Researcher: The surface this antibody Fv covers is a stretch of helix and the neighbouring loops on a bacterial HNH domain-containing protein.

The target sequence is: MAFSDEVVRQAWIRAGGKCECKRTTHNHYYGRCNKDLVWENRGREEGRGAWEAHHISSTGGDTLSNCEILCWDCHRQTF

The starting Fv is: VH: QVQLVQSGAEVKKPGSSVKVSCKASGGDFLLQIFHWVRQAPGQGLEWIGRIHALDGVTNYNQKFKGRATITADKSTSTAYMELSSLRSEDTAVYYCARPDFWNLLILEYWGQGTLVTVSS VL: QIQLTQSPSSLSASVGDRVTITCSASSSVYDIYWYQQKPGKAPKAWIYYTDELESGVPSRFSGSGSGTDYTLTISSLQPEDFATYYCQQSYGYIWTFGGGTKVEIK

Backbone model:
């Protein structure tokens, strides 16, 4: 499964260039993470503003509503 | 390269409203996010709010919530900011601004500014 | 809403001086963004992600900081650097600017 470029671009705009994670079990407890992201660092596993386009549900489609922009720290914690 | 052209200066009475327009031309990736920032004479920058023109979602500085209304017409790439119940403190240069797609966290493109004078 | 406090509000300096401007946030942010503004002109994006210079910004400018405390430093002030500098945060949905620091010629 892979998101289209258009879905990722729309998700990036929705995210405002920031991590969208709202999970209470991460270090950003009680709110959205909001870590500032660097567009060019998509898919990096470290470094400033590294991030990924994450499938919220593994059985959801490659749709905008199933696409979550996550910083690497939050993405890693979904493993 | 994005260019933002704003409507002309306005003189208003206290208690009235003003609506400033901002037309974008040129552009990358069809990005339609407009911010509004004002600057009173001799004062600092003050963020008013923004709109994502594609879906109409807005966010406002709490100071202006209830008085400011930001709208957009994506077919003309034009954003509008209306400020109601004007007071002398609202005398300022009003800027529209947009980020670049690559960095949504800083305002890369700025309009020329619109002076709004509220005289008692 | 996160408030940003810049210090000093103004300063006078000579060409060649080292200048440091501070920006303190009321709660932690990930990064601070800086603008330069000259009289009669719109602000220019200057430093993003705390320490990354915008294209064309001279290397005498630098940014640093984390959490609530951030700085902009000019290592050797030049005539074209006399301007007002603003910090900005975009951590939350609501953006805020610092009050500005005017750098004037002594």
């Amino acid at each position: 499964m892979a998101f289209s470029d258009e879905v990722v671009r729309q998700a990036w705009i929705r995210a405002g260039g920031k991590c969208e994670c709202k999970r209470t079990t991460h270090n950003h407890y009680y709110g959205r993470c909001n870590k500032d992201l660097v567009w060019e660092n998509r898919g990096r596993e470290e470094g400033r503003g590294a991030w990924e386009a994450h499938h919220i549900s593994s059985t959801g489609g490659d749709t905008l509503s199933n696409c979550e922009i996550l910083c690497w720290d939050c993405h890693r914690q979904t493993f | 390269q994005v260019q933002l052209v704003q409507s002309g200066a306005e003189v208003k009475k206290p208690g009235s409203s003003v609506k400033v327009s901002c037309k974008a031309s040129g552009g990358d990736f069809l990005l339609q996010i407009f911010h509004w920032v004002r600057q009173a004479p001799g004062q600092g920058l003050e963020w008013i709010g923004r709109i994502h023109a594609l879906d109409g979602v807005t966010n406002y500085n709490q100071k202006f919530k209830g008085r400011a209304t930001i709208t957009a017409d994506k077919s003309t790439s034009t954003a509008y900011m209306e400020l109601s119940s004007l007071r002398s403190e609202d005398t300022a240069v009003y800027y529209c601004a947009r980020p670049d797609f690559w960095n949504l966290l800083i305002l890369e493109y700025w309009g020329q500014g619109t002076l709004v004078t509220v005289s008692s | 809403q996160i408030q940003l406090t810049q210090s000093p509000s103004s300063l006078s300096a000579s060409v060649g001086d080292r200048v440091t401007i501070t920006c303190s946030a009321s709660s932690s942010v990930y990064d601070i963004y800086w603008y330069q503004q000259k009289p009669g002109k719109a602000p220019k994006a200057w430093i993003y992600y705390t320490d990354e210079l915008e294209s064309g910004v001279p290397s005498r400018f630098s940014g640093s900081g984390s959490g609530t405390d951030y700085t902009l430093t000019i290592s050797s002030l030049q005539p074209e650097d006399f301007a007002t500098y603003y910090c900005q945060q975009s951590y939350g949905y609501i953006w805020t600017f610092g009050g500005g620091t005017k750098v004037e010629i002594k």

What lies against that surface?

Modeller: Every structure and outcome here is computed, and none is measured in an experiment. With each chain numbered sequentially, the heavy chain covers target Arg9, Trp12, Ile13, Gly16, Gly17 and Trp39. The light chain meets target Asn34 through Val38 and Arg48, and both reach target Lys18 and Asp36. Each variant is compared with the parent, the best design so far, and its substitutions are kept only if it scores higher.

Researcher: What does heavy isoleucine 33 to arginine do, together with heavy leucine 105 to histidine?

Modeller: The pair is predicted to weaken binding greatly. In the parent, heavy Ile33 rests on target Ile13, and heavy Leu105 lies against target Lys18 and Asp36. The variant has no reliable pose. Polar replacements may spoil that packing, but I cannot separate their effects.

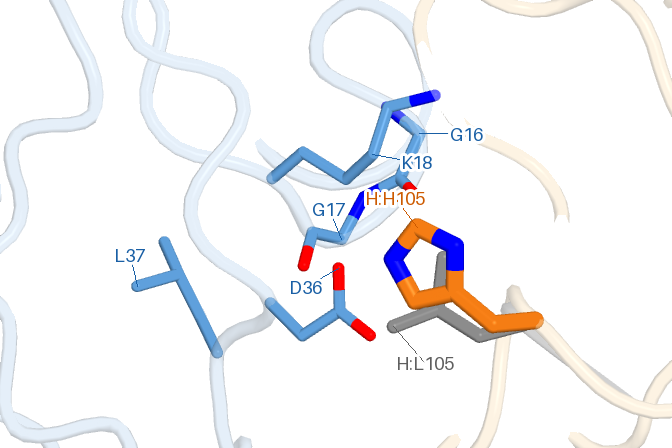
Heavy leucine 105 to histidine is overlaid on the parent's pose, with the old side chain gray, the new one orange, and target residues including Lys18 and Asp36 blue. Throughout, dashed lines are the polar contacts of just the one model drawn; only those that persist from model to model count as bonds in the text.

Researcher: And heavy phenylalanine 101 to leucine with light tyrosine 91 to aspartate?

Modeller: That scores below the parent. Heavy Phe101 contacts target Arg9, Trp12, Ile13 and Trp39, while light Tyr91 leans on target Asn34 and hydrogen-bonds to it through the backbone. The new contacts are uncertain, though losing either ring plausibly costs packing area.

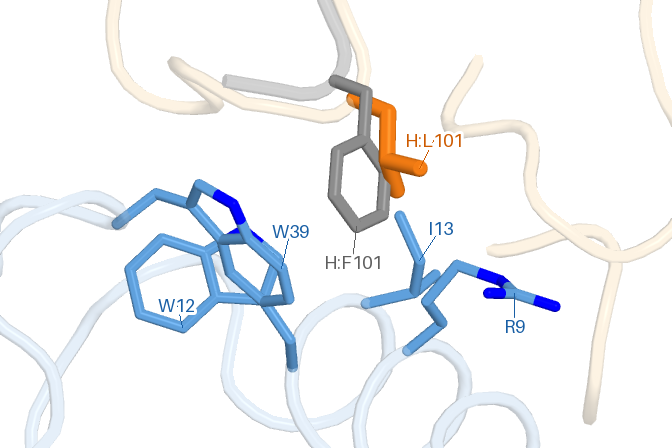
Heavy phenylalanine 101 to leucine is shown among target Arg9, Trp12, Ile13 and Trp39.

Researcher: What about heavy leucine 105 to tryptophan with light aspartate 31 to leucine?

Modeller: This is expected to be a much weaker binder. Light Asp31 sits near target Asp36, so removing its charge could ease repulsion, yet the variant cannot be placed with confidence. Tryptophan may be too bulky where leucine fits against target Lys18 and Asp36, although either substitution could be responsible.

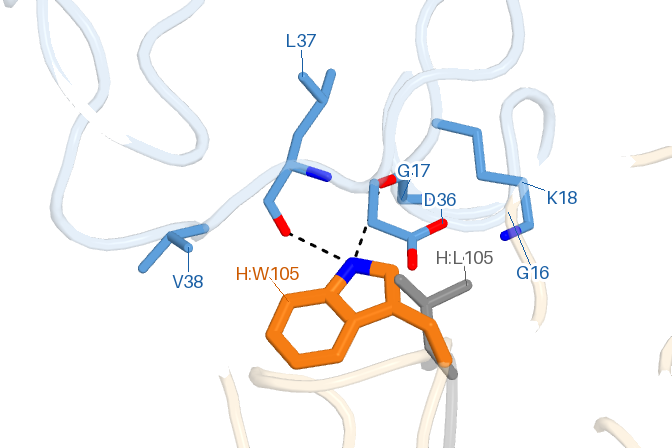
Heavy leucine 105 to tryptophan appears beside target Lys18, Asp36 and Val38.

Researcher: Suppose we combine heavy phenylalanine 101 to tryptophan and heavy leucine 105 to glutamate?

Modeller: Together they are predicted to destabilize the complex severely, leaving no dependable pose. The larger ring may crowd phenylalanine's site by target Trp12 and Trp39, and glutamate would bring a negative charge near target Asp36.

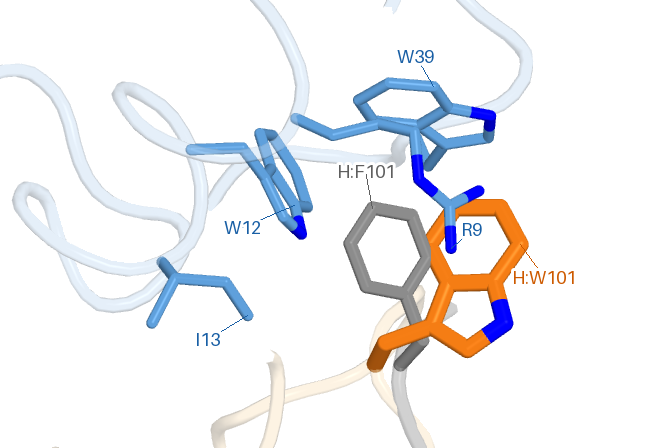
Heavy phenylalanine 101 to tryptophan is drawn with target Arg9, Trp12, Ile13 and Trp39.

Researcher: How does heavy leucine 105 to proline fare?

Modeller: It scores far below the parent, so changing this position alone can be costly. No trustworthy pose emerges. Proline restricts the backbone and lacks an amide hydrogen, so it may distort CDR-H3 as well as giving up leucine's reach toward target Lys18 and Asp36.

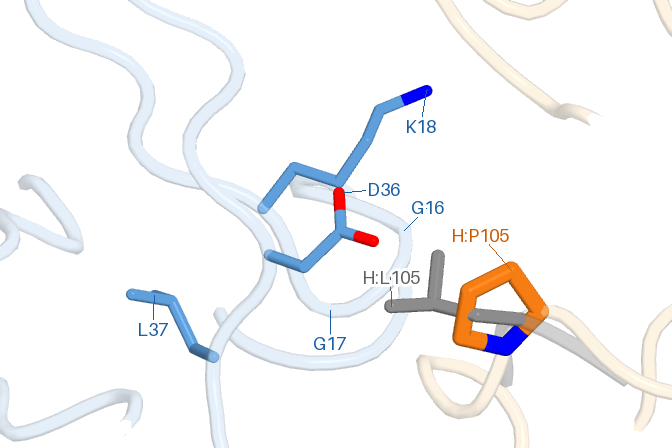
Heavy leucine 105 to proline is laid onto the parent's pose near target Lys18 and Asp36.

Researcher: What of heavy leucine 104 to methionine plus light tyrosine 30 to glutamine?

Modeller: They are predicted to impair binding. Methionine keeps leucine's contacts with target Trp12, Gly16 and Gly17 and adds Ile13. Glutamine trades tyrosine's packing against target Asn34 and Lys35 for contact with Asp36 and a hydrogen bond to its backbone. The lost ring or the more flexible side chains may outweigh those gains.

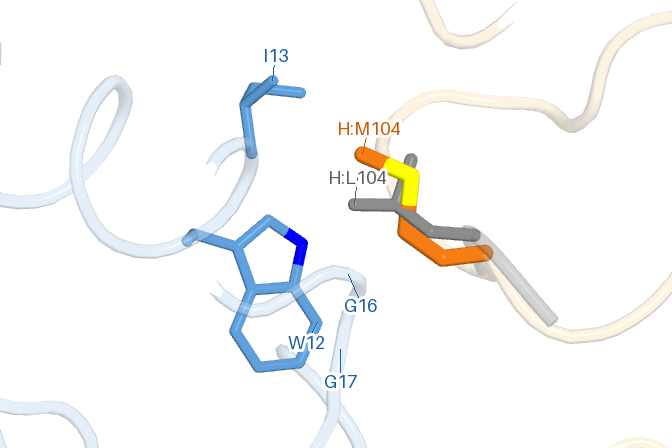
Heavy leucine 104 to methionine is shown against target Trp12, Ile13, Gly16 and Gly17.

Researcher: And heavy leucine 104 to glycine?

Modeller: Binding is predicted to weaken sharply, and the pose becomes uncertain. Leucine covers target Trp12, Gly16 and Gly17. Since the target's glycines offer only backbone, the binder probably has to supply the bulk here, which another glycine cannot do.

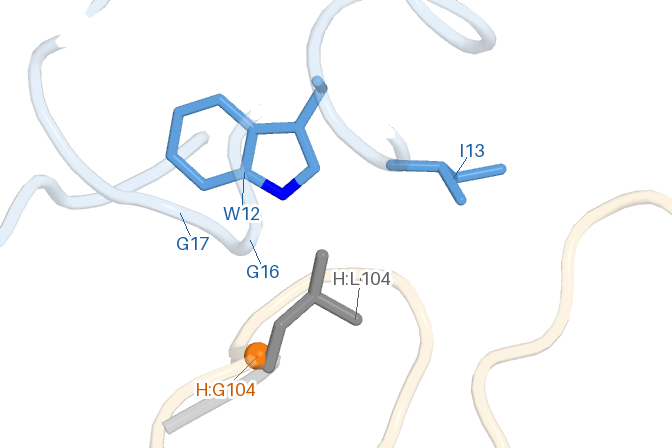
Heavy leucine 104 to glycine appears with target Trp12, Ile13, Gly16 and Gly17.

Researcher: What happens with heavy tryptophan 102 to tyrosine and light glycine 92 to aspartate?

Modeller: They are predicted to improve binding, and both enter the parent. Heavy Tyr102 lies against target Trp39, as tryptophan does. Light Asp92 loses glycine's backbone hydrogen bond to target Lys18 and only grazes that residue, while light Tyr91 gains contact with target Tyr30. An acid near lysine may help, but neither substitution can take the credit alone.

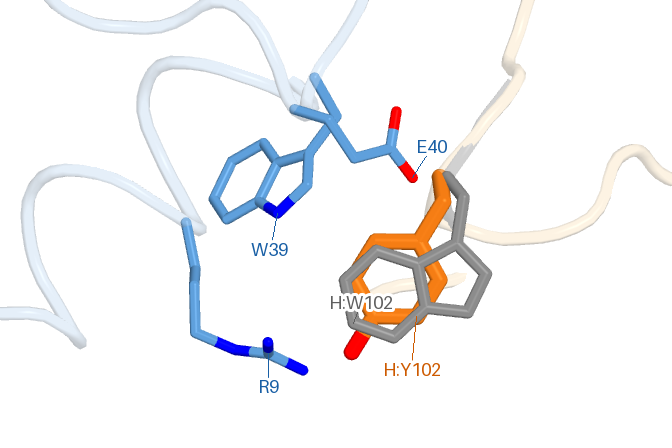
Heavy tryptophan 102 to tyrosine is drawn beside target Arg9, Trp39 and Glu40.

Researcher: How about light tyrosine 49 to valine?

Modeller: It scores about level with the parent, so tyrosine stays. Valine still touches target Val38 and Arg48, but loses contact with Asp36 and hydrogen bonds to Leu37 and Arg48. Some heavy-chain contacts with the helix also go. New salt bridges, from heavy Asp28 to target Arg9 and light Asp31 to target Arg48, may compensate.

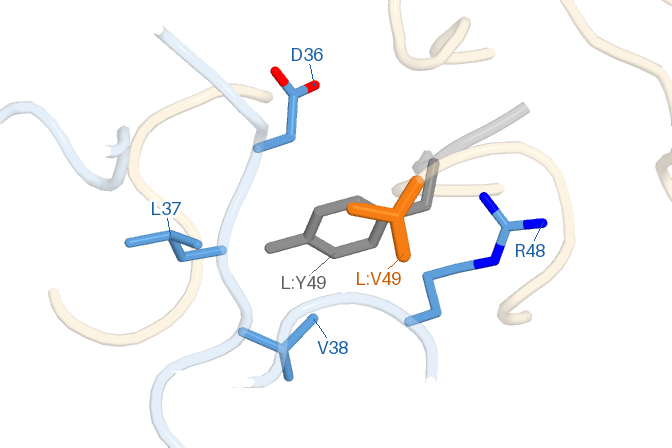
Light tyrosine 49 to valine is shown with target Asp36, Leu37, Val38 and Arg48.

Researcher: And heavy leucine 104 to serine with light serine 27 to aspartate?

Modeller: A far weaker binder is expected, with no convincing pose. In this parent, heavy Leu104 covers target Trp12, Ile13, Gly16 and Gly17, whereas light Ser27 only brushes target Tyr30. Given the glycine variant, losing leucine is the likelier cause.

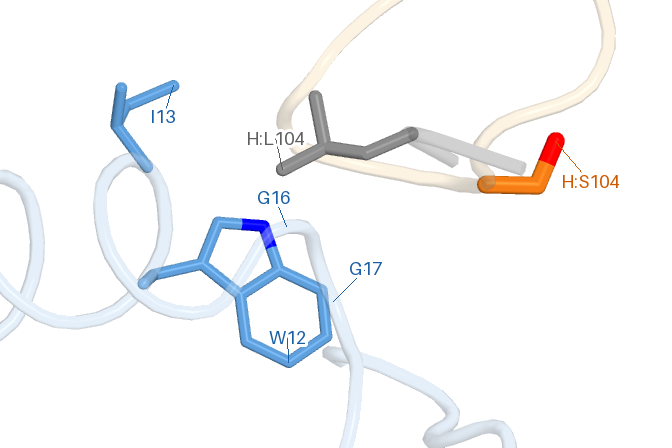
Heavy leucine 104 to serine is overlaid on the parent's pose by target Trp12, Ile13, Gly16 and Gly17.

Researcher: What does heavy phenylalanine 101 to tyrosine do?

Modeller: It is predicted to destabilize the complex. The ring keeps its neighbours and adds a hydrogen bond to the backbone of target Arg9. Elsewhere, light Tyr30 gains a hydrogen bond to target Cys33 and light Tyr91 loses one to target Lys18. The contacts do not clearly explain the result, though burying a hydroxyl may cost more than its bond repays.

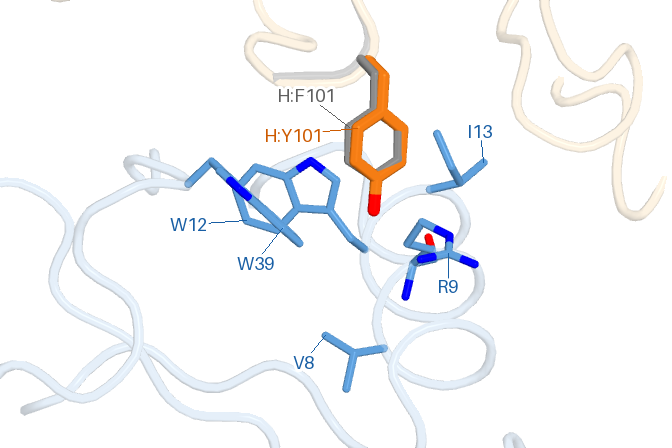
Heavy phenylalanine 101 to tyrosine appears among target Arg9, Trp12, Ile13 and Trp39.

Researcher: And heavy leucine 30 to threonine?

Modeller: This is predicted to strengthen binding and becomes the parent. Leucine has no lasting target contact, and threonine scarcely reaches target Ile13. However, heavy Tyr102 gains a hydrogen bond to target Arg9 and light Tyr30 meets target Asp36, while light Tyr91 leaves target Tyr30. The benefit may be indirect, through how CDR-H1 settles.

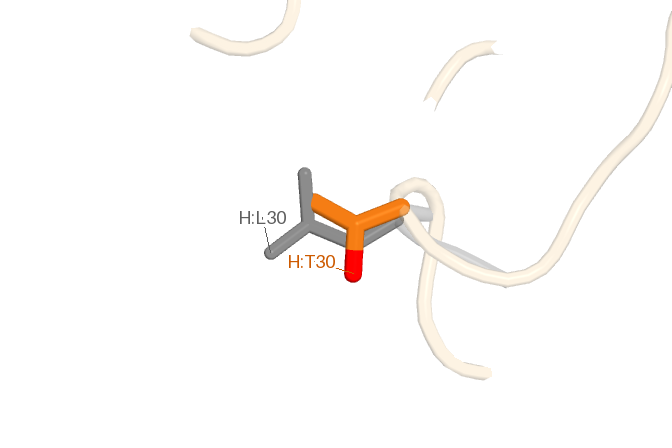
Heavy leucine 30 to threonine is shown with no target residue close enough to draw.

Researcher: What about light aspartate 51 to glycine with light tyrosine 93 to valine?

Modeller: That variant scores below the parent. Light Asp51 and light Glu52 both lose their salt bridges to target Arg48, although light Asp31 gains one. At light position 93, a faint contact shifts from target Asn34 to Lys18, and light Asp92 gains a backbone hydrogen bond to that lysine. The disrupted acidic pair is a plausible cause, but it is not isolated.

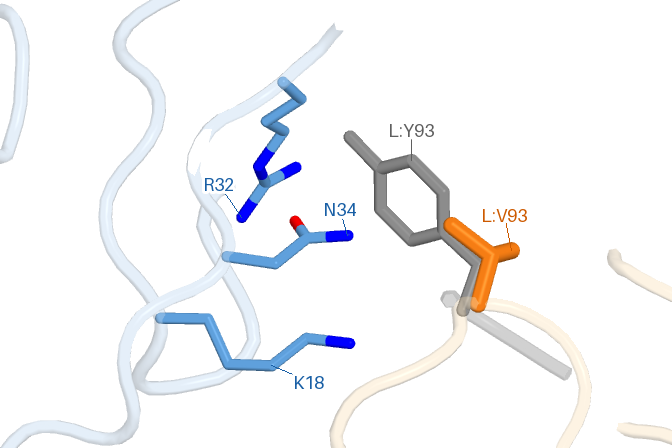
Light tyrosine 93 to valine is drawn near target Lys18, Arg32 and Asn34.

Researcher: How do heavy threonine 30 to serine and heavy histidine 52 to valine compare?

Modeller: They are predicted to stabilize the complex, and both carry forward. Serine, like threonine, only skims target Ile13. Histidine hydrogen-bonds to that residue's backbone and touches target Arg14, whereas valine packs against Ile13, a reasonable nonpolar match. Light Tyr93 also settles onto target Ala15 and Lys18, hydrogen-bonding to the Ala15 backbone, so the gain may involve both chains.

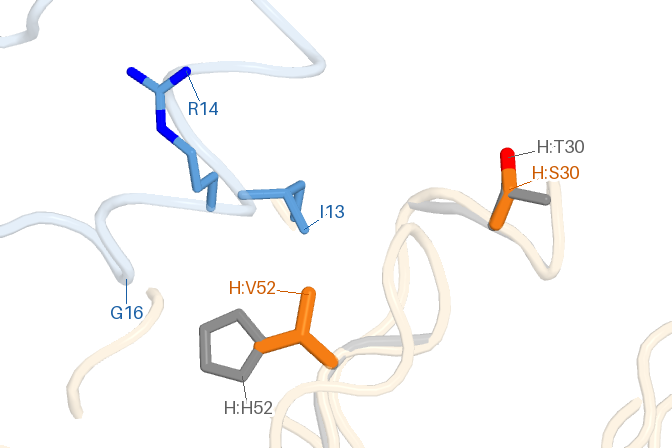
Heavy histidine 52 to valine and heavy threonine 30 to serine appear with target Ile13, Arg14 and Gly16.

Researcher: And light aspartate 31 to asparagine with light tyrosine 93 to glycine?

Modeller: Predicted binding is essentially unchanged, so the parent stands. Asparagine replaces a like-charge approach to target Asp36 with a hydrogen bond, while glycine gives up tyrosine's contacts with target Ala15 and Lys18. A gain and a loss may cancel.

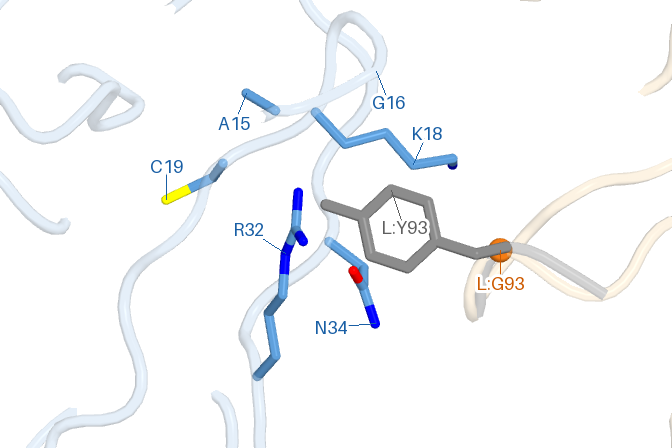
Light tyrosine 93 to glycine is shown near target Ala15, Gly16 and Lys18.

Researcher: What does heavy tyrosine 102 to phenylalanine do?

Modeller: It scores about the same as the parent and is not kept. The ring still meets target Trp39, but the hydrogen bond to target Arg9 disappears, suggesting that the hydroxyl adds little.

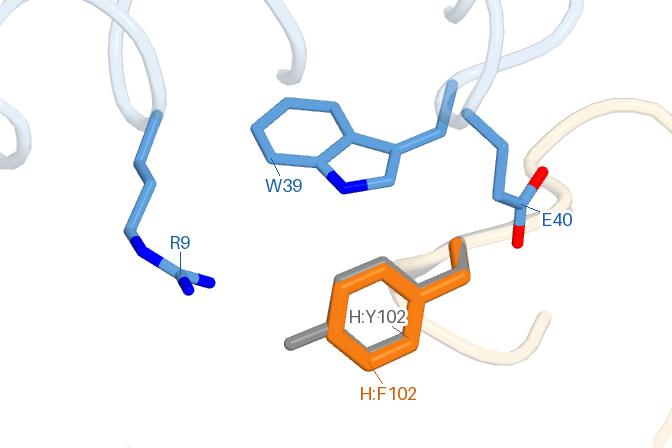
Heavy tyrosine 102 to phenylalanine is drawn with target Arg9, Trp39 and Glu40.

Researcher: Which design ranks highest overall?

Modeller: The one carrying heavy Ser30, heavy Val52, heavy Tyr102 and light Asp92. It is expected to be a much stronger binder than the start, and its interface is modelled with confidence.

Its sequence is: VH: QVQLVQSGAEVKKPGSSVKVSCKASGGDFSLQIFHWVRQAPGQGLEWIGRIVALDGVTNYNQKFKGRATITADKSTSTAYMELSSLRSEDTAVYYCARPDFYNLLILEYWGQGTLVTVSS VL: QIQLTQSPSSLSASVGDRVTITCSASSSVYDIYWYQQKPGKAPKAWIYYTDELESGVPSRFSGSGSGTDYTLTISSLQPEDFATYYCQQSYDYIWTFGGGTKVEIK

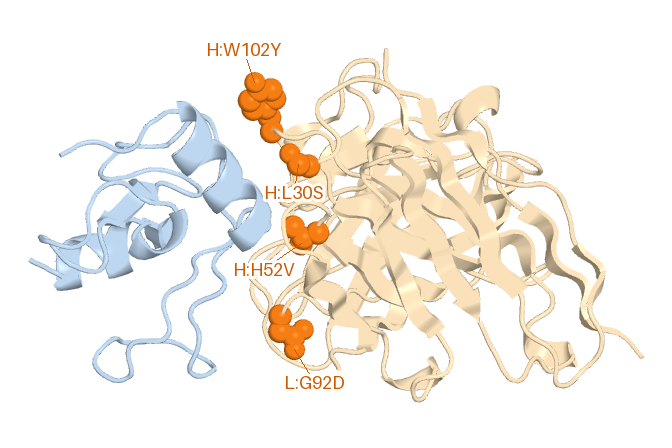
The whole final complex shows the target in pale blue and the binder in pale orange, with side chains that differ from the start as orange spheres.

Researcher: So what does this target want from a binder?

Modeller: The predictions favor a nonpolar CDR-H3, with heavy Phe101 against target Trp12, Ile13 and Trp39, heavy Leu104 over target Gly16 and Gly17, and heavy Leu105 beside target Lys18 and Asp36. Tyrosine or phenylalanine serves at heavy position 102. Near target Ile13, they favor a small polar residue at heavy position 30 and, on paired evidence, valine at heavy position 52.

On the light chain, the favored design keeps Asp51 and Glu52 facing target Arg48, and light Tyr30 against the loop around target Asn34, while light position 49 tolerates valine. The predictions argue against shrinking heavy Leu104, adding a hydroxyl to heavy Phe101, or putting proline at heavy position 105. Bulky or polar replacements at that last position also look unfavorable, though they appear only alongside other substitutions.